Editing a nanobody against bacterial MsrA

The target is bacterial peptide methionine sulfoxide reductase, MsrA, an enzyme that repairs oxidized methionine. The site in question spans several strands and neighboring loops and helices, and carries many acidic side chains.

The target sequence is: MAIKQAVLAGGCFWGMEELFRKEPGVLDTEVGYTGGRNENPTYENHPGHAEALRISYDDTVTSYGRLLDFFFRIHDPTTINRQGNDVGSSYRSAIFYADDEQKQVADRLIEVTNAAKLYKKPVVTTLEPLRDFYPAEDYHQDYLQKHPGGYTCHYVRRAEPLLPGS

The starting nanobody is: ELQLVESGGGLVQAGGSLTVSCAASGFTISSHTMGWSRQAPGKERELVAGILRSGITLYADTVKGRFTISRDNAKNTLYLQMNSLKPEDTAMYYCARGFLLLGSGTRFFYWGQGTQVTVSG

Here is the predicted structure of the unmutated complex.
């Protein structure tokens, strides 16, 4: 088992975590803040940070590309600085790449998502270098498991993968 | 106040065993990815062992089969049991909260002051 990690932002991290934890090959999830200005961000104070999910996965079962495929099928990547009713740069669609390989795969998945015409508008997901990741407060972790009726704006918008042969 | 305090380091003969501990305060260790890193003189800090929120463990190839990471959630304490120690294991050992696995290495987000492990022989 070779463990790899991905850091993705698609709006409120509660819904992102709940859907990703169920995906094959996902071993662990952690919600947090990244891409912003301060070093000790909190829910109430995280200027420029996105709400983000760190995903640990088994690369013999799934792949970065499969996770990005799922990512693009569970949130709206066409709205700048918002996800549904959640408005602000905290809720932007972003892929935080850790190396050039992740960046190249992310570029490919944006192209594939646009070509699939799943959405009426182009993907505006930002590709941002991953510098730091700050875990969110304990009460945010596993939120929808602790509160099954809790808020989410995430759902699987398309069951079929975007990538051929998946 | 968020704190990580390592202890249990010392001098040990090659082939021996040692357990280092990390007492955490200000957060619950079971809610976070935790790890041990080490830094020897003139070398870069490297990940030694990690434990995910789920409890899944991972190890550097250089220590696999010899070292064991564990946590005691009731005591909010992280452990590293080190067996079959070698002189090349000599380093300052740091408890870390949060790390990122990169193609070129590991980035650590928060760590303690460290505990020195010296393996002679």
């Amino acid at each position: 088992m070779a463990i790899k990690q991905a850091v993705l932002a698609g709006g409120c991290f509660w819904g992102m975590e709940e859907l990703f934890r169920k995906e094959p090959g996902v071993l662990d999830t952690e919600v947090g803040y990244t891409g912003g200005r301060n070093e000790n961000p909190t829910y109430e104070n995280h200027p420029g940070h996105a709400e983000a999910l760190r995903i640990s996965y088994d690369d013999t079962v799934t792949s970065y590309g499969r996770l990005l495929d799922f990512f693009f099928r569970i949130h709206d990547p066409t709205t700048i600085n918002r996800q549904g009713n959640d408005v602000g740069s905290s809720y932007r669609s972003a892929i935080f790449y850790a190396d050039d390989e992740q960046k190249q795969v992310a570029d490919r998945l944006i192209e594939v998502t646009n070509a699939a015409k799943l959405y009426k508008k182009p993907v505006v997901t930002t590709l941002e270098p991953l510098r730091d990741f700050y875990p969110a407060e304990d009460y945010h972790q596993d939120y929808l498991q602790k509160h099954p009726g809790g808020y989410t704006c995430h759902y699987v918008r398309r069951a079929e993968p975007l990538l051929p042969g998946s | 106040e968020l704190q990580l305090v390592e202890s249990g380091g010392g001098l040990v003969q090659a082939g021996g065993s040692l357990t280092v501990s990390c007492a955490a305060s200000g957060f619950t260790i079971s809610s976070h990815t935790m790890g041990w890193s080490r830094q020897a003189p003139g070398k870069e800090r490297e990940l030694v062992a990690g434990i995910l929120r789920s409890g899944i463990t991972l190890y550097a190839d250089t220590v696999k089969g010899r070292f064991t990471i564990s946590r005691d959630n009731a005591k909010n304490t992280l452990y590293l049991q080190m067996n079959s120690l070698k002189p090349e294991d000599t380093a300052m050992y740091y408890c870390a909260r949060g790390f990122l696995l990169l193609g070129s290495g590991t980035r650590f987000f928060y760590w303690g002051q460290g505990t020195q492990v010296t393996v002679s022989g």

None of these nanobodies has been made or assayed, so every structure and outcome is a computed prediction. Positions run sequentially along each chain, not by an antibody numbering scheme. Each candidate is made from, and compared with, the best nanobody so far, called the parent sequence.

What happens with R to S at position 53, in CDR2, and F to K at position 109, in CDR3? Predicted binding is far weaker. In the parent sequence, R53 forms salt bridges with target E17 and D142, while F109 rests against target D132 and F133. The candidate cannot be placed reliably on the target. Losing those contacts is a plausible cause, but the edits cannot be judged separately.

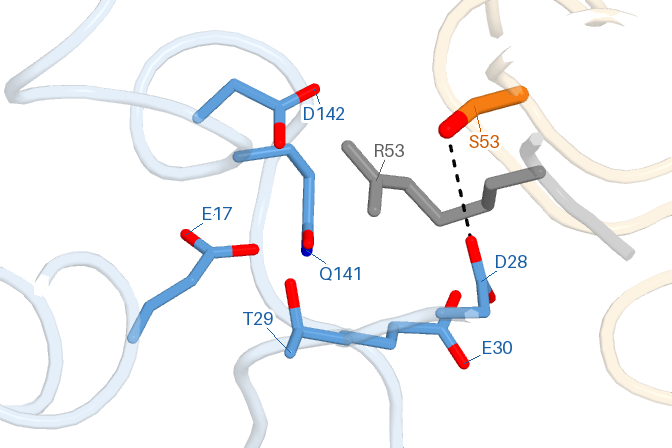
R to S at position 53, with the old side chain gray, the new one orange, and target residues including E17, E30 and D142 blue. Dashes in these pictures mark polar contacts in a single prediction; the discussion ignores those that don't recur across predictions.

How about T to Q at position 28 and S to H at position 31, in CDR1, with G to Q at position 98, in CDR3? The set is predicted to be neutral. The binder's H31 gains a hydrogen bond to target D138 as positions 28 and 32 lose theirs. Its Q98 bonds to target R54, but packing against target L130 and F133 is lost. Gains and losses appear to cancel.

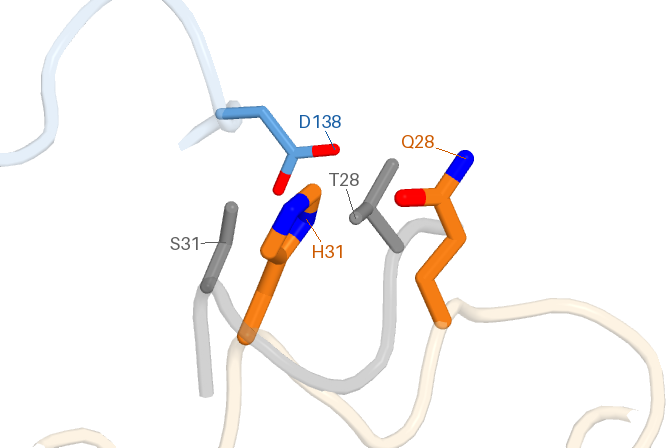
S to H at position 31 and T to Q at position 28, beside target D138.

Do added hydroxyls matter, with F to Y at position 27, in CDR1, and F to Y at position 109? Predicted affinity is about the same. Either ring at position 27 only grazes target D138, and the ring at 109 moves from target D132 and F133 to Y134 and P135, trading one patch for another. The starting design remains the parent sequence.

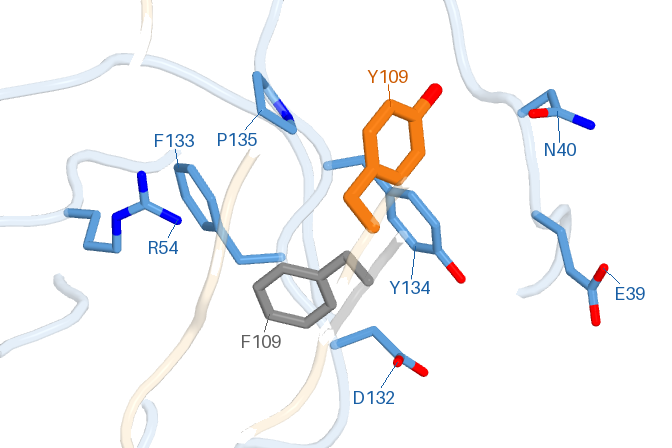
F to Y at position 109, with target residues including D132, F133, Y134 and P135.

What follows from T to D at position 33, in CDR1, with L to I at position 100 and G to E at position 103, in CDR3? Together they are predicted to improve binding. Where T33 made little contact, D33 forms a salt bridge with target R54, despite lying near acidic target E30. The binder's I100 keeps target L130 and exchanges target R54 for Q5 and A98. Its E103 reaches target K4 and E101, which glycine did not. The new charge pair and packing may outweigh the lost bonds to target D138 and E17, though no edit is isolated. All three enter the parent sequence.

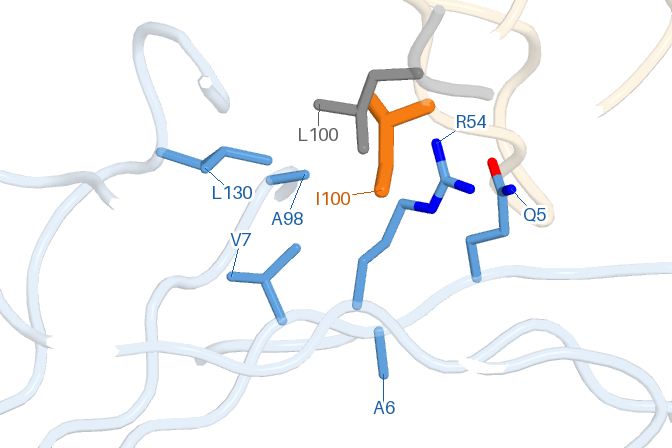
L to I at position 100, with target residues including Q5, R54, A98 and L130.

Where do S to N at position 31, R to K at position 53 and R to D at position 107, in CDR3, lead? Predicted affinity is much lower, and no dependable bound arrangement emerges. The binder's S31 contributed little contact, but R53 paired with target D138, and R107 hydrogen-bonded to the backbone of target A98 and L130. Lysine keeps arginine's charge without its broad bonding group, and aspartate cannot donate to backbone carbonyls, so either edit could be responsible.

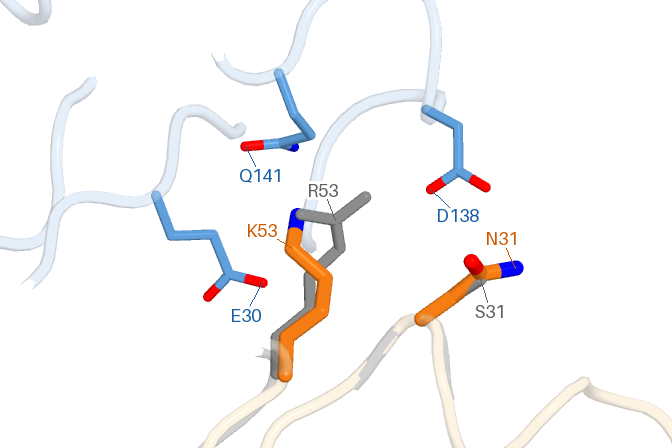
R to K at position 53 and S to N at position 31, laid onto the parent sequence's pose near target E30, D138 and Q141.

What of L to Y at position 52, in CDR2, with S to G at position 104, in CDR3? The pair is predicted to be strongly deleterious. In the parent sequence, L52 lies against target D28 and S104 hydrogen-bonds to target D99. Tyrosine might crowd the interface and glycine might loosen the loop, but the modelled complex is too uncertain to tell.

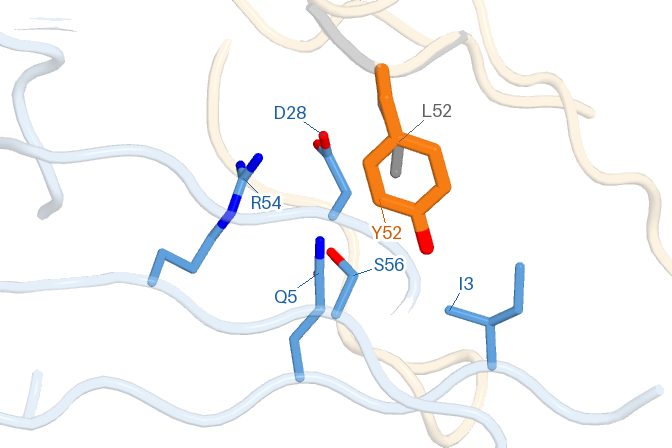
L to Y at position 52, laid onto the parent sequence's pose near target I3, Q5, D28, R54 and S56.

How does the binder respond to F to Y at position 99, in CDR3, and R to W at position 107? These edits are predicted to impair binding severely, leaving no trustworthy placement. The binder's F99 only brushed target Q5, whereas R107 bonded to the target backbone. Added bulk at either position may be hard to accommodate.

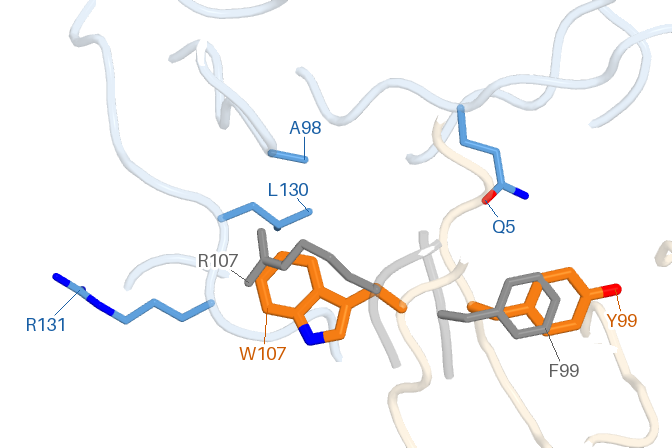
R to W at position 107 and F to Y at position 99, with target Q5, A98, L130 and R131.

And with E to S at position 103 and R to T at position 107? Predicted binding is essentially unchanged. The smaller side chains give up packing against target K4 and E101 and the bonds to target A98 and L130. Removing a negative charge near target D59 may compensate, or those contacts may be worth little. Either way, the binder's R107 appears replaceable here, although neither edit is kept.

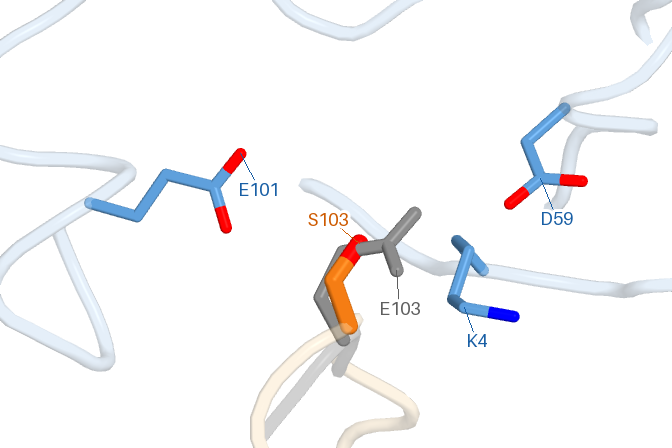
E to S at position 103, with target K4, D59 and E101.

What comes of E to D at position 103 with S to K at position 104? Predicted affinity is lower. The shorter D103 loses glutamate's packing and sits near the like charges of target D59 and E101. The binder's K104 drops the hydrogen bond to target D99 and scarcely reaches target E101. Repulsion without compensating contact is a reasonable explanation.

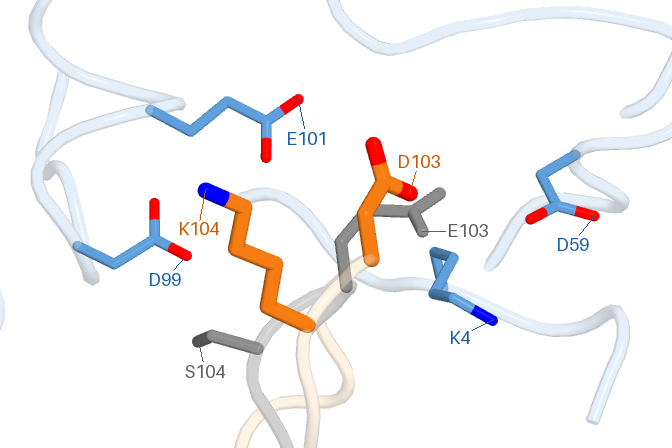
E to D at position 103 and S to K at position 104, with target K4, D59, D99 and E101.

How do H to I at position 32, in CDR1, L to F at position 58, in CDR2, and S to H at position 104 fare? They are predicted to be neutral and are not retained. Position 32 still rests on target P135, and position 58 on target I3. The hydrogen bond from position 104 to target D99 disappears, suggesting it is dispensable, though new CDR2 bonds to target D28 may offset the loss.

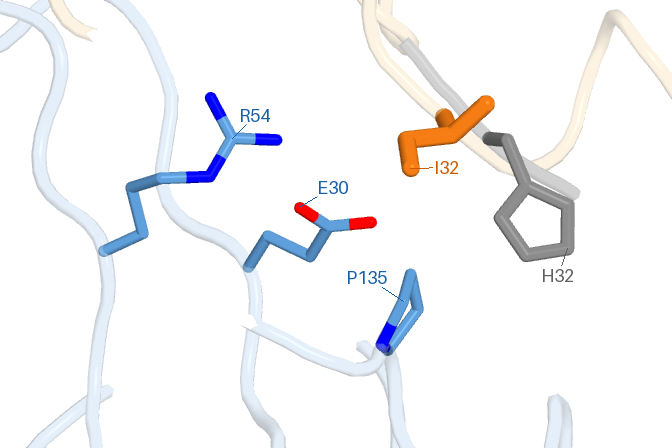
H to I at position 32, with target E30, R54 and P135.

What if the edits are D to Y at position 33, R to N at position 53 and F to K at position 109? Predicted binding is much weaker. The binder's Y33 packs broadly and bonds to target D28 and S56, but the salt bridge to target R54 is gone. Its N53 loses the pairing with target D138, and K109 keeps only target D132 from the phenylalanine's patch. Tyrosine's new contacts apparently cannot cover the combined losses.

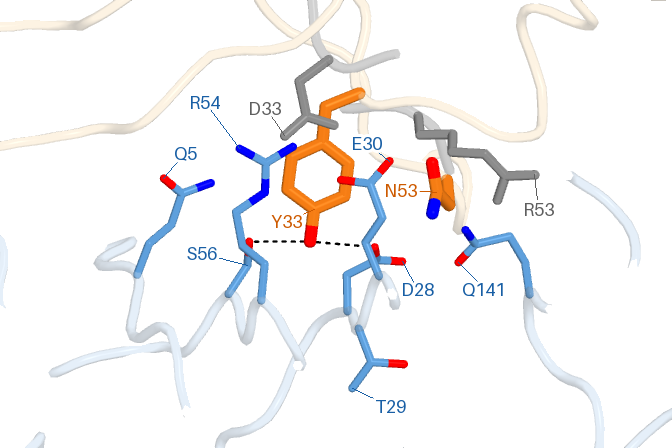
D to Y at position 33 and R to N at position 53, with target residues including D28, E30, R54 and S56.

Which way do D to S at position 33, L to F at position 52 and R to W at position 53 move things? They are predicted to impair binding. The binder's S33 holds target R54 by a hydrogen bond instead of a salt bridge, and F52 leaves target D28. Its W53 bonds to target E30 and lies against target P135 and Q141, but cannot pair charges with target D138. The lost salt bridges may be the cost.

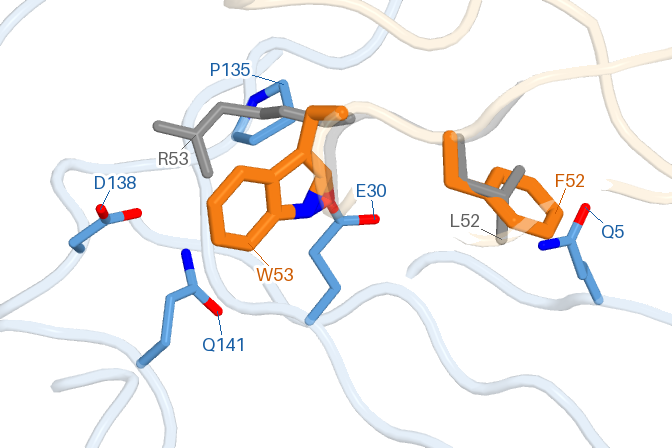
R to W at position 53 and L to F at position 52, with the old binder laid onto the new pose near target Q5, E30, P135, D138 and Q141.

What about H to D at position 32 with D to Q at position 33? Predicted affinity is far higher. The binder's D32 takes over the salt bridge to target R54 and keeps histidine's contact with target P135, although it too lies near target E30. Its Q33 packs against target R54 and hydrogen-bonds to target Q5, while its R97 gains a salt bridge to target D132. Moving the acid seems to preserve the charge pair while freeing position 33 for other contacts. Both edits join the parent sequence.

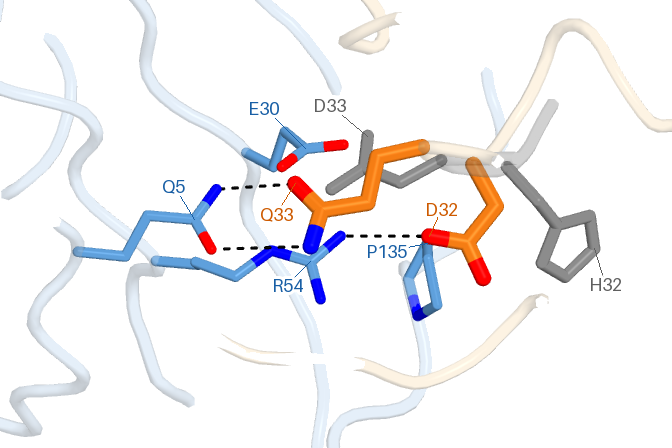
D to Q at position 33 and H to D at position 32, with target Q5, E30, R54 and P135.

What is the effect of L to M at position 52 and F to Y at position 109? Predicted binding stays about level, and the parent sequence stands. The binder's M52 settles against target I3 and S56, which leucine only skimmed, and Y109 adds a bond to the backbone of target L130. Its I100 loses target A98, however, and added contacts need not bring a net gain.

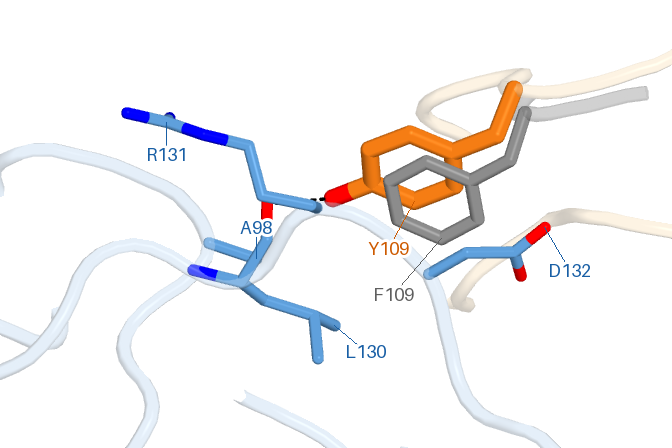
F to Y at position 109, with target A98, L130, R131 and D132.

How does a candidate with R to H at position 53, L to W at position 58 and R to Y at position 107 compare? The combination is predicted to be deleterious. The binder's H53 keeps the bond to the backbone of target T29 but loses arginine's salt bridges to target D28 and D142. Position 58 shifts from target M1 to I3, Y107 lacks the old backbone bonds, and binder R97 parts from target D132. Weaker charge pairing is again a likely contributor.

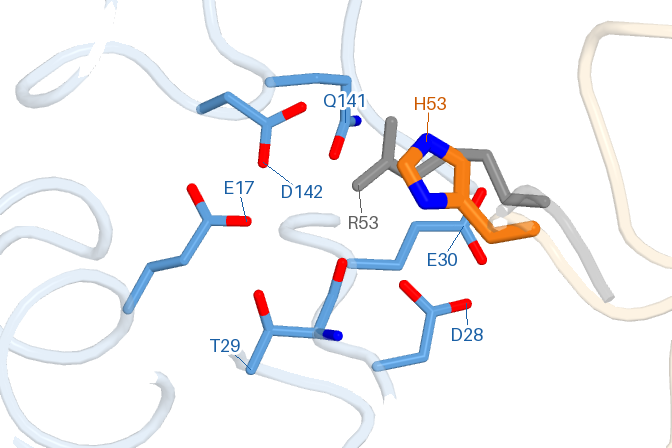
R to H at position 53, with target residues including D28, T29, E30 and D142.

What do L to I at position 52 and S to A at position 104 do? They are predicted to be neutral and are not kept. Isoleucine, like leucine, makes only glancing contact with target Q5, D28 and S56. Alanine removes the hydrogen bond to target D99, again suggesting that it matters little.

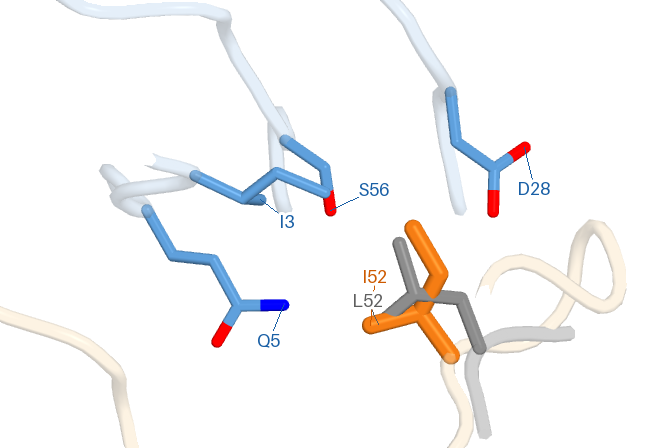
L to I at position 52, with target I3, Q5, D28 and S56.

The best design overall carries D32, Q33, I100 and E103, with a confidently modelled interface and far stronger predicted binding than the start. Its sequence is: ELQLVESGGGLVQAGGSLTVSCAASGFTISSDQMGWSRQAPGKERELVAGILRSGITLYADTVKGRFTISRDNAKNTLYLQMNSLKPEDTAMYYCARGFILLESGTRFFYWGQGTQVTVSG

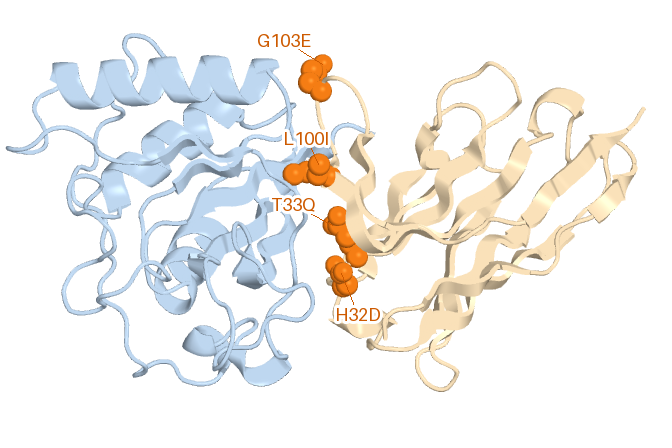
The whole final complex, with the target pale blue, the binder pale orange and the side chains that differ from the start as orange spheres.

So what does this target want? The predictions favor an acid at binder position 32 to meet target R54, together with glutamine at 33 to reach target Q5. They favor arginine at 53, facing target D28 and D142. Every candidate replacing it has lower predicted affinity, although each also carries other edits. In CDR3, the favored design pairs R97 with target D132, lays hydrophobic I100, L101 and L102 across the surface around target Q5 and A98, and sets an aromatic ring at 109 against target L130 to D132.

The predictions tolerate aliphatic side chains at binder position 52, serine at 103 together with threonine at 107, and alanine or histidine at 104. With the caution that these edits come in combinations, they argue against aromatic rings at 52, aspartate or aromatic rings at 107, lysine at 109, and aspartate at 103 beside lysine at 104. Overall, they favor well-placed charge pairs around a packed CDR3 over simply adding contacts.